# Interface mutations in an antibody Fv against a STAS domain protein

The target is a STAS domain-containing protein from Burkholderiales, and the sequence used may be a single domain of it. The site is mostly helical, with leucines and a tyrosine lying among serines and arginines.

Target sequence: MNATPKPARAPEVGDTLLRLPATVQLANASALWREWESKLRAEAAGVSAQAGREVRLNAAELTAFDSSALSLLLSCARLCRQHGLNLEVHSAPPALRDLARLYGLDVLLWPGAVPA

Starting Fv, VH and VL: VH: EVQLVQSGAEVKKPGESLKISCKGSGYTFTDDILGWVRQMPGKGLEWMGMIIPDFDLIYYSEKFKVQVTISADKSISTAYLQWSSLKASDTAMYYCARLDIYTGIFGAYWGQGTLVTVSS VL: DIVMTQTPLSLSVTPGQPASISCRSSQSLLRSNGKNRLHWYLQKPGQSPQLLIYEASNRLSGVPDRFSGSGSGTDFTLKISRVEAEDVGVYYCMQHAQLPYTFGQGTKVEIK

Predicted starting complex, target first:
Amino acid sequence: MNATPKPARAPEVGDTLLRLPATVQLANASALWREWESKLRAEAAGVSAQAGREVRLNAAELTAFDSSALSLLLSCARLCRQHGLNLEVHSAPPALRDLARLYGLDVLLWPGAVPA
Amino acid sequence: EVQLVQSGAEVKKPGESLKISCKGSGYTFTDDILGWVRQMPGKGLEWMGMIIPDFDLIYYSEKFKVQVTISADKSISTAYLQWSSLKASDTAMYYCARLDIYTGIFGAYWGQGTLVTVSS
Amino acid sequence: DIVMTQTPLSLSVTPGQPASISCRSSQSLLRSNGKNRLHWYLQKPGQSPQLLIYEASNRLSGVPDRFSGSGSGTDFTLKISRVEAEDVGVYYCMQHAQLPYTFGQGTKVEIK
Repeated sequence: MNATPKPARAPEVGDTLLRLPATVQLANASALWREWESKLRAEAAGVSAQAGREVRLNAAELTAFDSSALSLLLSCARLCRQHGLNLEVHSAPPALRDLARLYGLDVLLWPGAVPA
Repeated sequence: EVQLVQSGAEVKKPGESLKISCKGSGYTFTDDILGWVRQMPGKGLEWMGMIIPDFDLIYYSEKFKVQVTISADKSISTAYLQWSSLKASDTAMYYCARLDIYTGIFGAYWGQGTLVTVSS
Repeated sequence: DIVMTQTPLSLSVTPGQPASISCRSSQSLLRSNGKNRLHWYLQKPGQSPQLLIYEASNRLSGVPDRFSGSGSGTDFTLKISRVEAEDVGVYYCMQHAQLPYTFGQGTKVEIK
């Protein structure tokens, strides 16, 4: 008799965990969206299929940005909403949240955020 | 190419309701923000508030928060400015203007304006 | 709210002469990304406002190079190197650094 432990099912983690690069500005934001759109759509579909509620995006590396970074995040949020999901932006620099507040986007991207 | 077309001039009496419109074309209406600006006769420009249509997120300048309602119907690319009970002091020109989130530029495009006259 | 103060409120200029309009904000408009969130608009008689200068010094495409913007922080200037008849109207500065957005009172430019 062998009590072989069954291998754990590999978690269906978004291997494409989307990370903002260090720089997101006018010059690269559109290209980033084009690169990310299909990956984000697949991640959102997978999260939705598992009755999940949110898609997560990592901003820990972001250090240089302009308003186009918010345009990118808005495109991400729109796609998530089409799947009935929320976008969660993690580890964002305070200055990005301040810029979002300027456009009224902070309540969408960081619900309950406290001003910096 | 990008156009913001507003509804026509209105002549109203105090206490009447009114809804004026701003229709966007030549761009994806839901990608950006629409702002409203008031200009009282012989006076300067006043920013009233804005809407992000795709998310129905609305910000009001505190001065206007209880005086008007901002809304949108994204199926027809149209934003609205609405009063439930007009006052003579609402007599003004009202403009819509686009805030391009990508560039961060407000007012590269404006509507032609809607003159609202409220007189007894 | 950030108060925007323009001087002068009215300016009468001989055609071909320079004009200068000052805009002062009650708080710094310089943001952490190095941008001054200050814009200049022209409203010609009977027309909607039109954007001339964004972020203090950048001319919008199609704006003549006789228009220039300068300044940082709380003090900004719009200059017209040679005023032409088509430049008549009211000039507004606007801060886009903090909600609610606010305009200056306007500077009426006329040709004498």

Every structure and every effect on binding here comes from prediction, and none is measured. Numbering runs sequentially along each chain and follows no antibody scheme. Binder residues carry a VH or VL label, and unlabelled residues belong to the target. Each step is made on the working design, the best variant so far, and is compared with it.

## CDR-H2 and the CDR3 loops

Step 1. The predicted effect of VH I52T with VH L57F on binding is strongly detrimental. Both positions are in CDR-H2, where VH Ile52 rests against Leu105 and VH Leu57 against Val107 and Leu108. A small polar threonine and a bulky ring could each fit this aliphatic patch poorly. However, the variant cannot be placed reliably on the target, and the two effects cannot be separated. The starting Fv remains the working design.

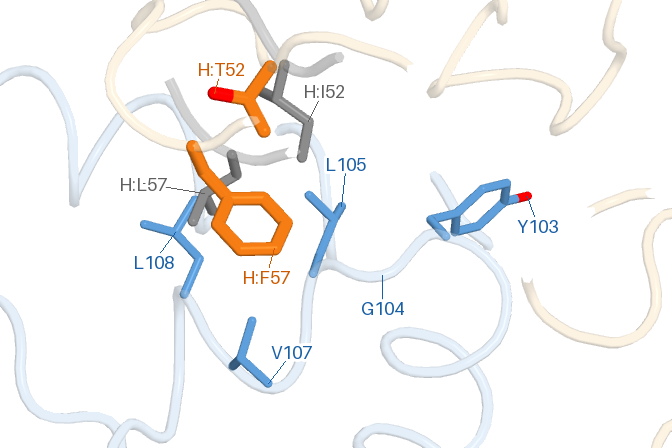
VH L57F and VH I52T beside target Leu105, Val107 and Leu108, with old side chains in gray, new ones in orange and target residues in blue. Here and below, any dashes link polar atoms that lie close in one sampled model; the discussion ignores those that don't recur across predictions.

Step 2. For the VL L99V variant, the computed affinity declines. VL Leu99 in CDR-L3 lies against Leu102, which the shorter valine hardly reaches. The lost nonpolar contact seems to outweigh a new backbone hydrogen bond from VH Tyr102 to Ser67. Leucine stays.

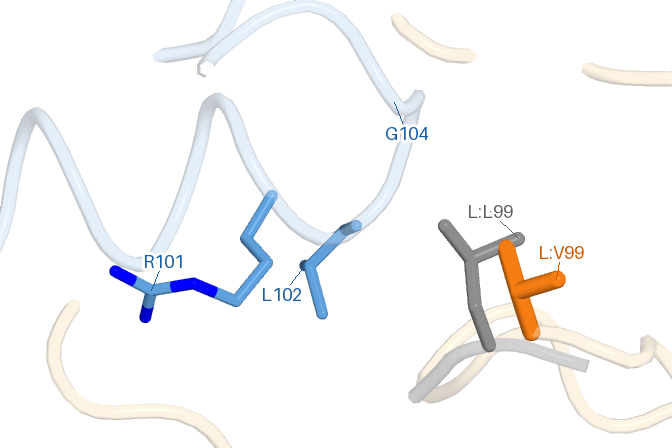
VL L99V with target Arg101, Leu102 and Gly104.

Step 3. VH L57V with VH G104N is expected to lower affinity for the target sharply. The first mutation shortens the side chain covering Val107 and Leu108. The second adds a side chain in CDR-H3 where glycine just grazes Ser67 and Tyr103. Lost reach or crowding could be responsible, but there is no dependable model of the complex to tell which. Neither mutation is kept.

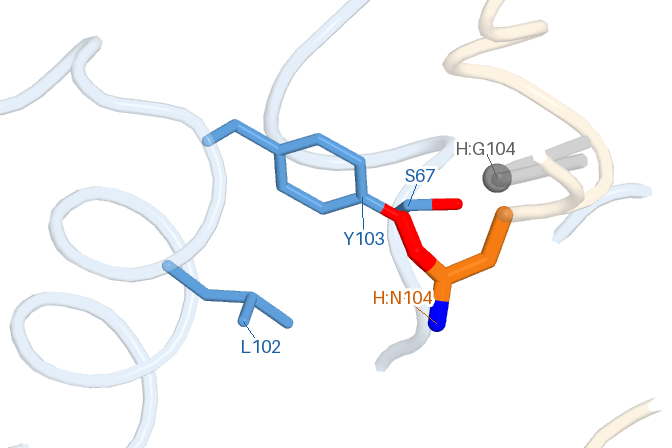
VH G104N near target Ser67, Leu102 and Tyr103.

Step 4. VH F55V is expected to weaken binding greatly. The ring of VH Phe55 in CDR-H2 nestles among Leu74, Ala77, Arg78, Arg81 and Leu108. With valine, no convincing binding mode emerges. This single change suggests that the ring anchors the loop by filling a space too large for valine. Phenylalanine stays.

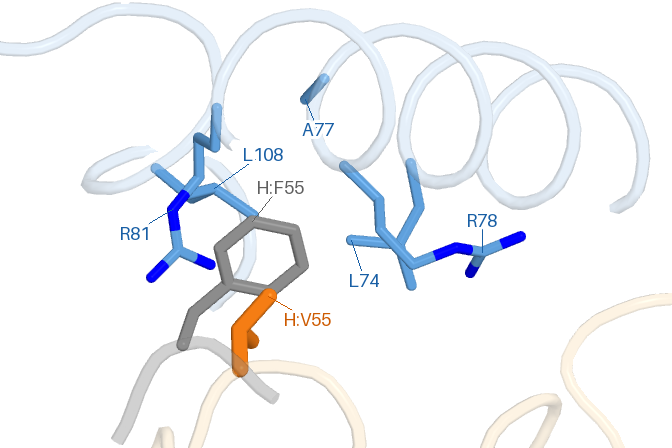
VH F55V among target Leu74, Ala77, Arg78, Arg81 and Leu108.

Step 5. If the binder undergoes VH F55R and VL A97V, its complex with the target is predicted to form far less readily. Arginine would bring a positive charge to the ring's place beside Arg78 and Arg81, so repulsion is plausible. VL Ala97 in CDR-L3 only brushes Leu102, but a larger residue there may also carry a cost. The variant's placement is too uncertain to show new contacts, and both mutations are dropped.

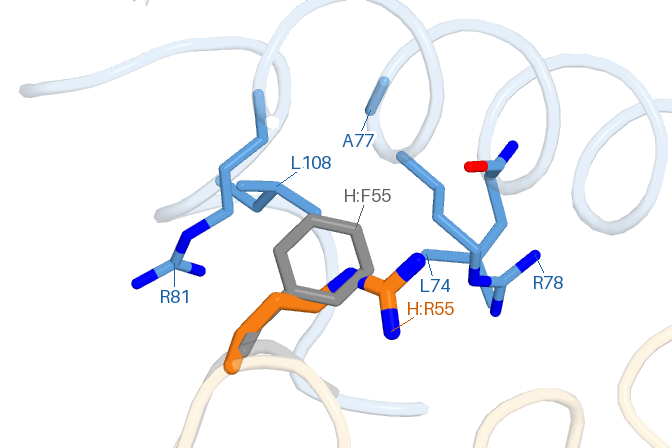
VH F55R, laid onto the earlier design's pose, with target Leu74, Arg78, Arg81 and Leu108.

## CDR-H3 and the surroundings of target Tyr103

Step 6. The predicted binding outlook for VH M50G with VH Y102A is positive. VH Met50 in CDR-H2 leans on Tyr103, whereas glycine makes no lasting contact. VH Tyr102 in CDR-H3 lies against Leu26, Ala29, Ser68 and Ser71 and hydrogen-bonds to Leu26 and Ser30. Alanine retains only the contact with Ser68, including a hydrogen bond between the backbones.

Elsewhere, VH Ile101 loses its backbone hydrogen bond to Ser67 but reaches Leu74, VL Arg31 meets Leu102, and VL Ser32 hydrogen-bonds to Asp98. Removing bulk may let other residues settle against the helices, although this step cannot credit either mutation alone. Both enter the working design.

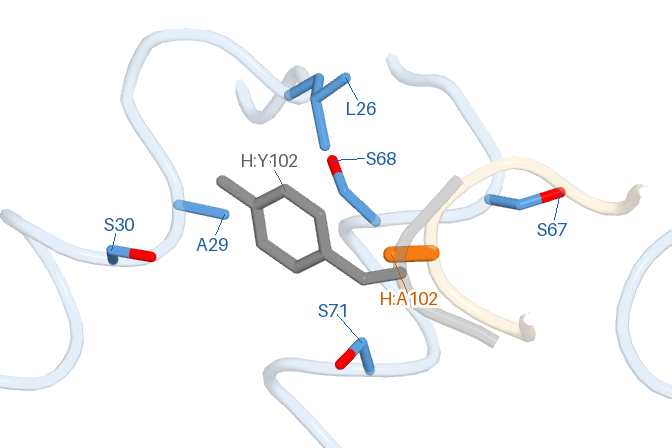
VH Y102A with target Leu26, Ala29, Ser30, Ser68 and Ser71.

Step 7. The modelled effect of VH D54W with VH I101S on binding is severely detrimental. VH Asp54 in CDR-H2 forms a salt bridge with Arg78, and VH Ile101 in CDR-H3 sits against Leu70, Leu74 and Leu105. Tryptophan cannot supply the charge, and serine offers little nonpolar surface. Either loss could explain why the variant finds no reliable position on the target. The pair is discarded.

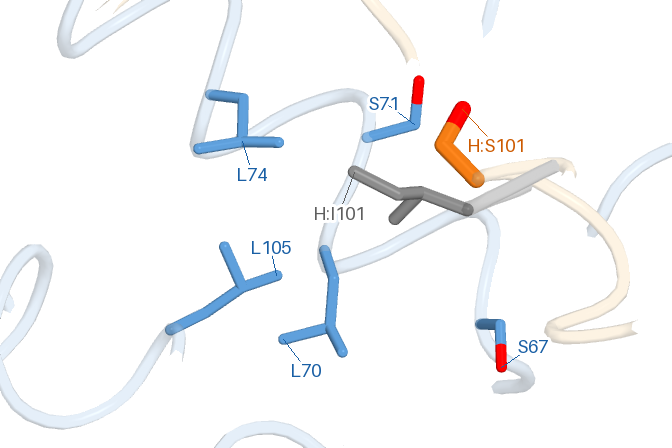
VH I101S, laid onto the earlier design's pose, with target Leu70, Leu74 and Leu105.

Step 8. For the VH I33F variant, predicted affinity falls. In the working design, VH Ile33 in CDR-H1 only skims Tyr103, and phenylalanine does no more. Nearby, VH Thr30 loses its backbone hydrogen bond to Arg78. The larger ring may disturb the loop without adding useful contact, so isoleucine stays.

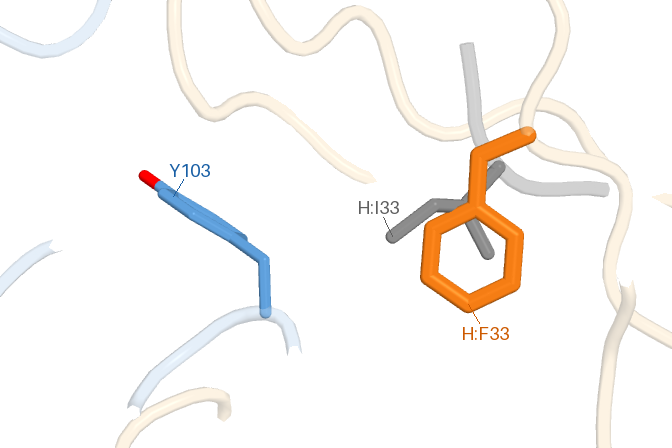
VH I33F next to target Tyr103.

## CDR-L1 and CDR-H2 along target Leu102 to Leu108

Step 9. VL R31E in the binder is expected to leave affinity for the target about intact. VL Arg31 in CDR-L1 rests on Leu102, while glutamate makes only glancing contact with target Leu99 and Leu102. The hydrogen bonds from VH Thr30 to Arg78 and from VL Ser32 to Asp98 disappear, and VH Ile33 closes onto Tyr103. Positive charge seems dispensable at this position, but the mutation brings no gain and is left out.

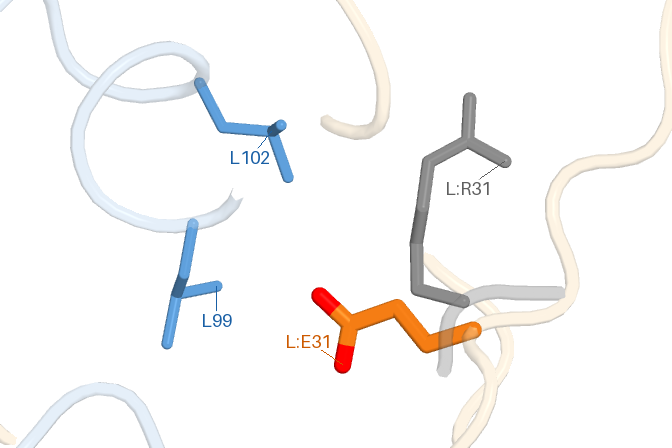
VL R31E with target Leu99 and Leu102, the old binder laid onto the new pose.

Step 10. VH L57N is expected to leave binding much as it is. Leucine's contact with Val107 gives way to an asparagine that touches Leu108 and hydrogen-bonds to the backbone of target Gly104. VH Ile101 and VH Ala102 gain backbone hydrogen bonds to Ser67, and VH Ile33 meets Tyr103. In exchange, VL Ser32 lets go of Asp98 and VL Arg37 of Leu102. These shifts appear to balance, and the working design is unchanged.

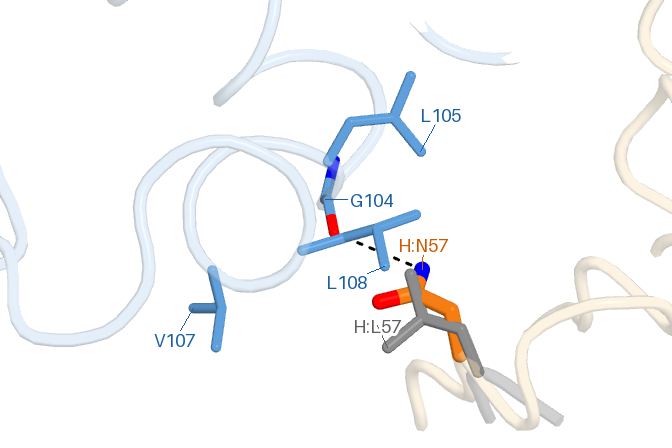
VH L57N with target Gly104, Leu105, Val107 and Leu108.

Step 11. If the binder undergoes VL R37Y, the complex is predicted to form more readily. VL Arg37 in CDR-L1 touches Leu102 and hydrogen-bonds to Tyr103. Tyrosine keeps only the Leu102 contact, and the bond from VL Ser32 to Asp98 also goes. The contacts alone do not explain the gain, though a neutral ring may be easier to bury beside leucine than a charged group. The mutation joins the working design.

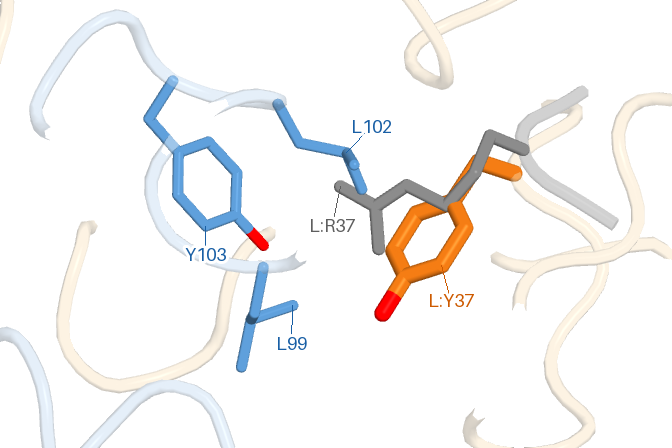
VL R37Y with target Leu99, Leu102 and Tyr103.

Step 12. The computed binding outlook for VH I52L is positive. Isoleucine at this CDR-H2 position contacts Leu105. Leucine reaches Leu74 instead, while VH Leu57 takes up the Leu105 contact. Size and hydrophobicity are unchanged, so the benefit probably comes from shape, with the branch one carbon further from the backbone. The mutation is carried forward.

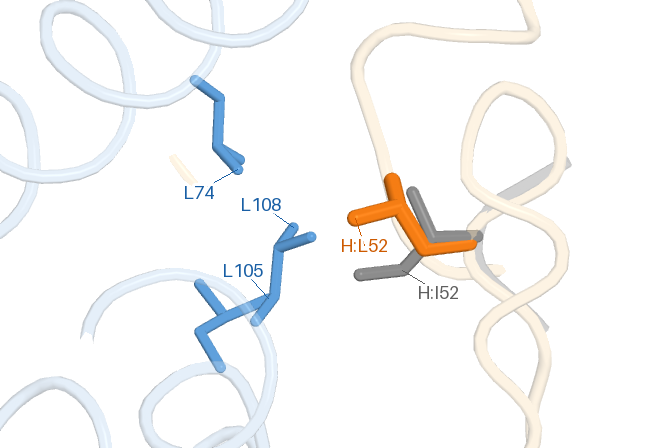
VH I52L with target Leu74, Leu105 and Leu108.

## Around the target's leucine patch

Step 13. The predicted effect of VH L57M with VL L99I on binding is roughly neutral. Methionine lies against Leu108 where VH Leu57 meets Leu105. VL Leu99 by now has only faint contact with the stretch from Arg101 to Gly104, and isoleucine is similarly peripheral. VH Tyr59 gains contact with target Gly104 and a hydrogen bond to its backbone, while VH Asp54 loses a backbone hydrogen bond to Arg81. The exchange looks even, and neither mutation is kept.

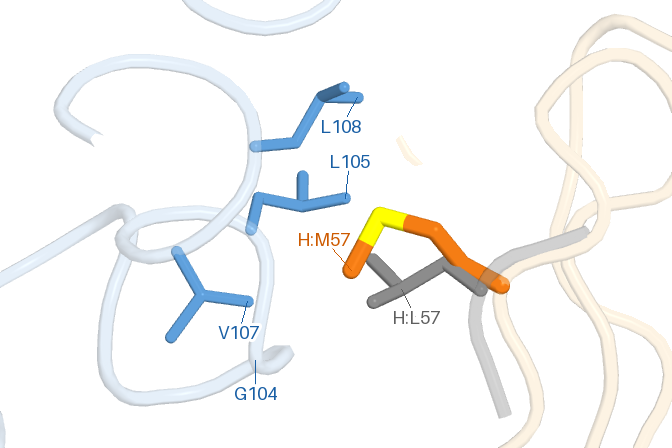
VH L57M with target Gly104, Leu105, Val107 and Leu108.

Step 14. For the VH A102Y variant, modelled affinity holds about steady. The restored tyrosine regains its contacts with Leu26, Ala29, Ser30 and Ser71, and the backbone hydrogen bond with Ser68 persists. VH Ile101 recovers its bond to Ser67, while VH Asp54 loses its bond to Arg81. The larger footprint thus brings no clear benefit, and alanine stays. This hints that VH M50G matters in step 6, though it is never tested alone and the background has since changed.

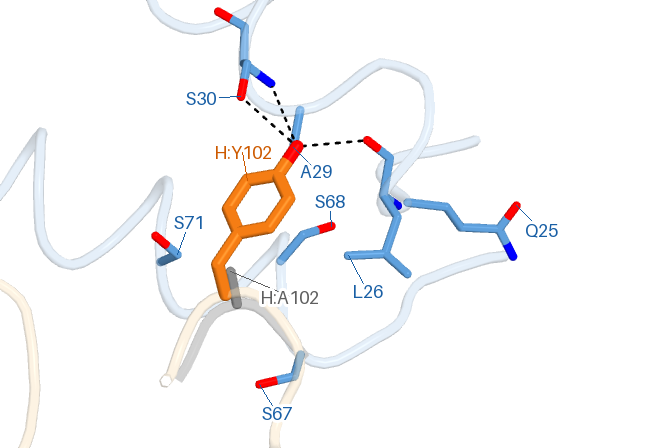
VH A102Y with target Leu26, Ala29, Ser30, Ser68 and Ser71.

Step 15. VH F55Y in the binder is expected to lower affinity for the target. Tyrosine touches the same residues as phenylalanine and adds hydrogen bonds to the backbones of Leu74 and Arg78, so the contacts do not account for the decline. Burying the hydroxyl may cost more in lost hydration or crowding than those bonds repay. Together with the valine and arginine variants, this suggests a pocket suited to a large, nonpolar ring. Phenylalanine stays.

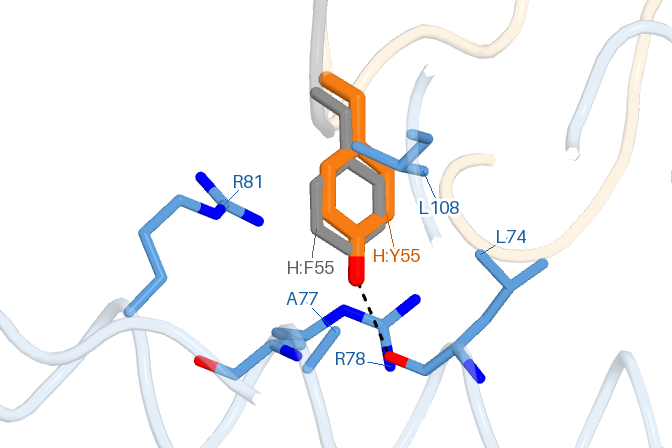
VH F55Y among target Leu74, Ala77, Arg78, Arg81 and Leu108.

## The whole interface

The best variant in the series is the working design from step 12, carrying VH M50G, VH I52L, VH Y102A and VL R37Y. Its predicted binding is far better than that of the starting Fv, and its interface is modelled with confidence.

Final Fv: VH: EVQLVQSGAEVKKPGESLKISCKGSGYTFTDDILGWVRQMPGKGLEWMGGILPDFDLIYYSEKFKVQVTISADKSISTAYLQWSSLKASDTAMYYCARLDIATGIFGAYWGQGTLVTVSS VL: DIVMTQTPLSLSVTPGQPASISCRSSQSLLRSNGKNYLHWYLQKPGQSPQLLIYEASNRLSGVPDRFSGSGSGTDFTLKISRVEAEDVGVYYCMQHAQLPYTFGQGTKVEIK

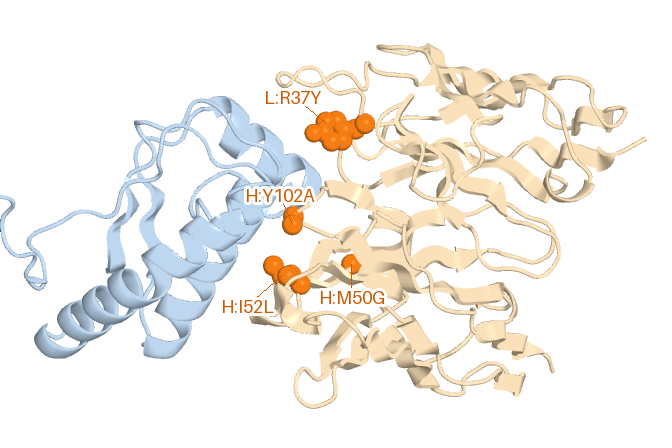
The final complex, with the target in pale blue, the binder in pale orange and side chains that differ from the start as orange spheres.

The predictions favor a closely fitted nonpolar core around target Leu74. It consists of phenylalanine at VH 55, leucine in preference to isoleucine at VH 52, and an aliphatic residue such as VH Ile101 extending to Leu70 and Leu105. Beside this core, the acidic VH Asp31 and VH Asp54 pair with Arg78, although their contributions and that of VH Ile101 are not tested singly. Against Leu102, tyrosine is favored over arginine at VL 37, while VH Leu99 and VL His96 cover Tyr103.

Small residues at VH 50 and VH 102 are favored as a pair, though VH 102 also accepts tyrosine and keeps its backbone bond to Ser68 either way. VL 31 tolerates a charge reversal, and VH 57 tolerates asparagine or, alongside VL L99I, methionine. The predictions argue against a small, charged or hydroxyl-bearing residue at VH 55, a bulky ring at VH 33, shortening VL Leu99 to valine, and giving up the VH Asp54 charge together with the VH Ile101 side chain. At this site, nonpolar fit appears to count for more than added hydrogen bonds.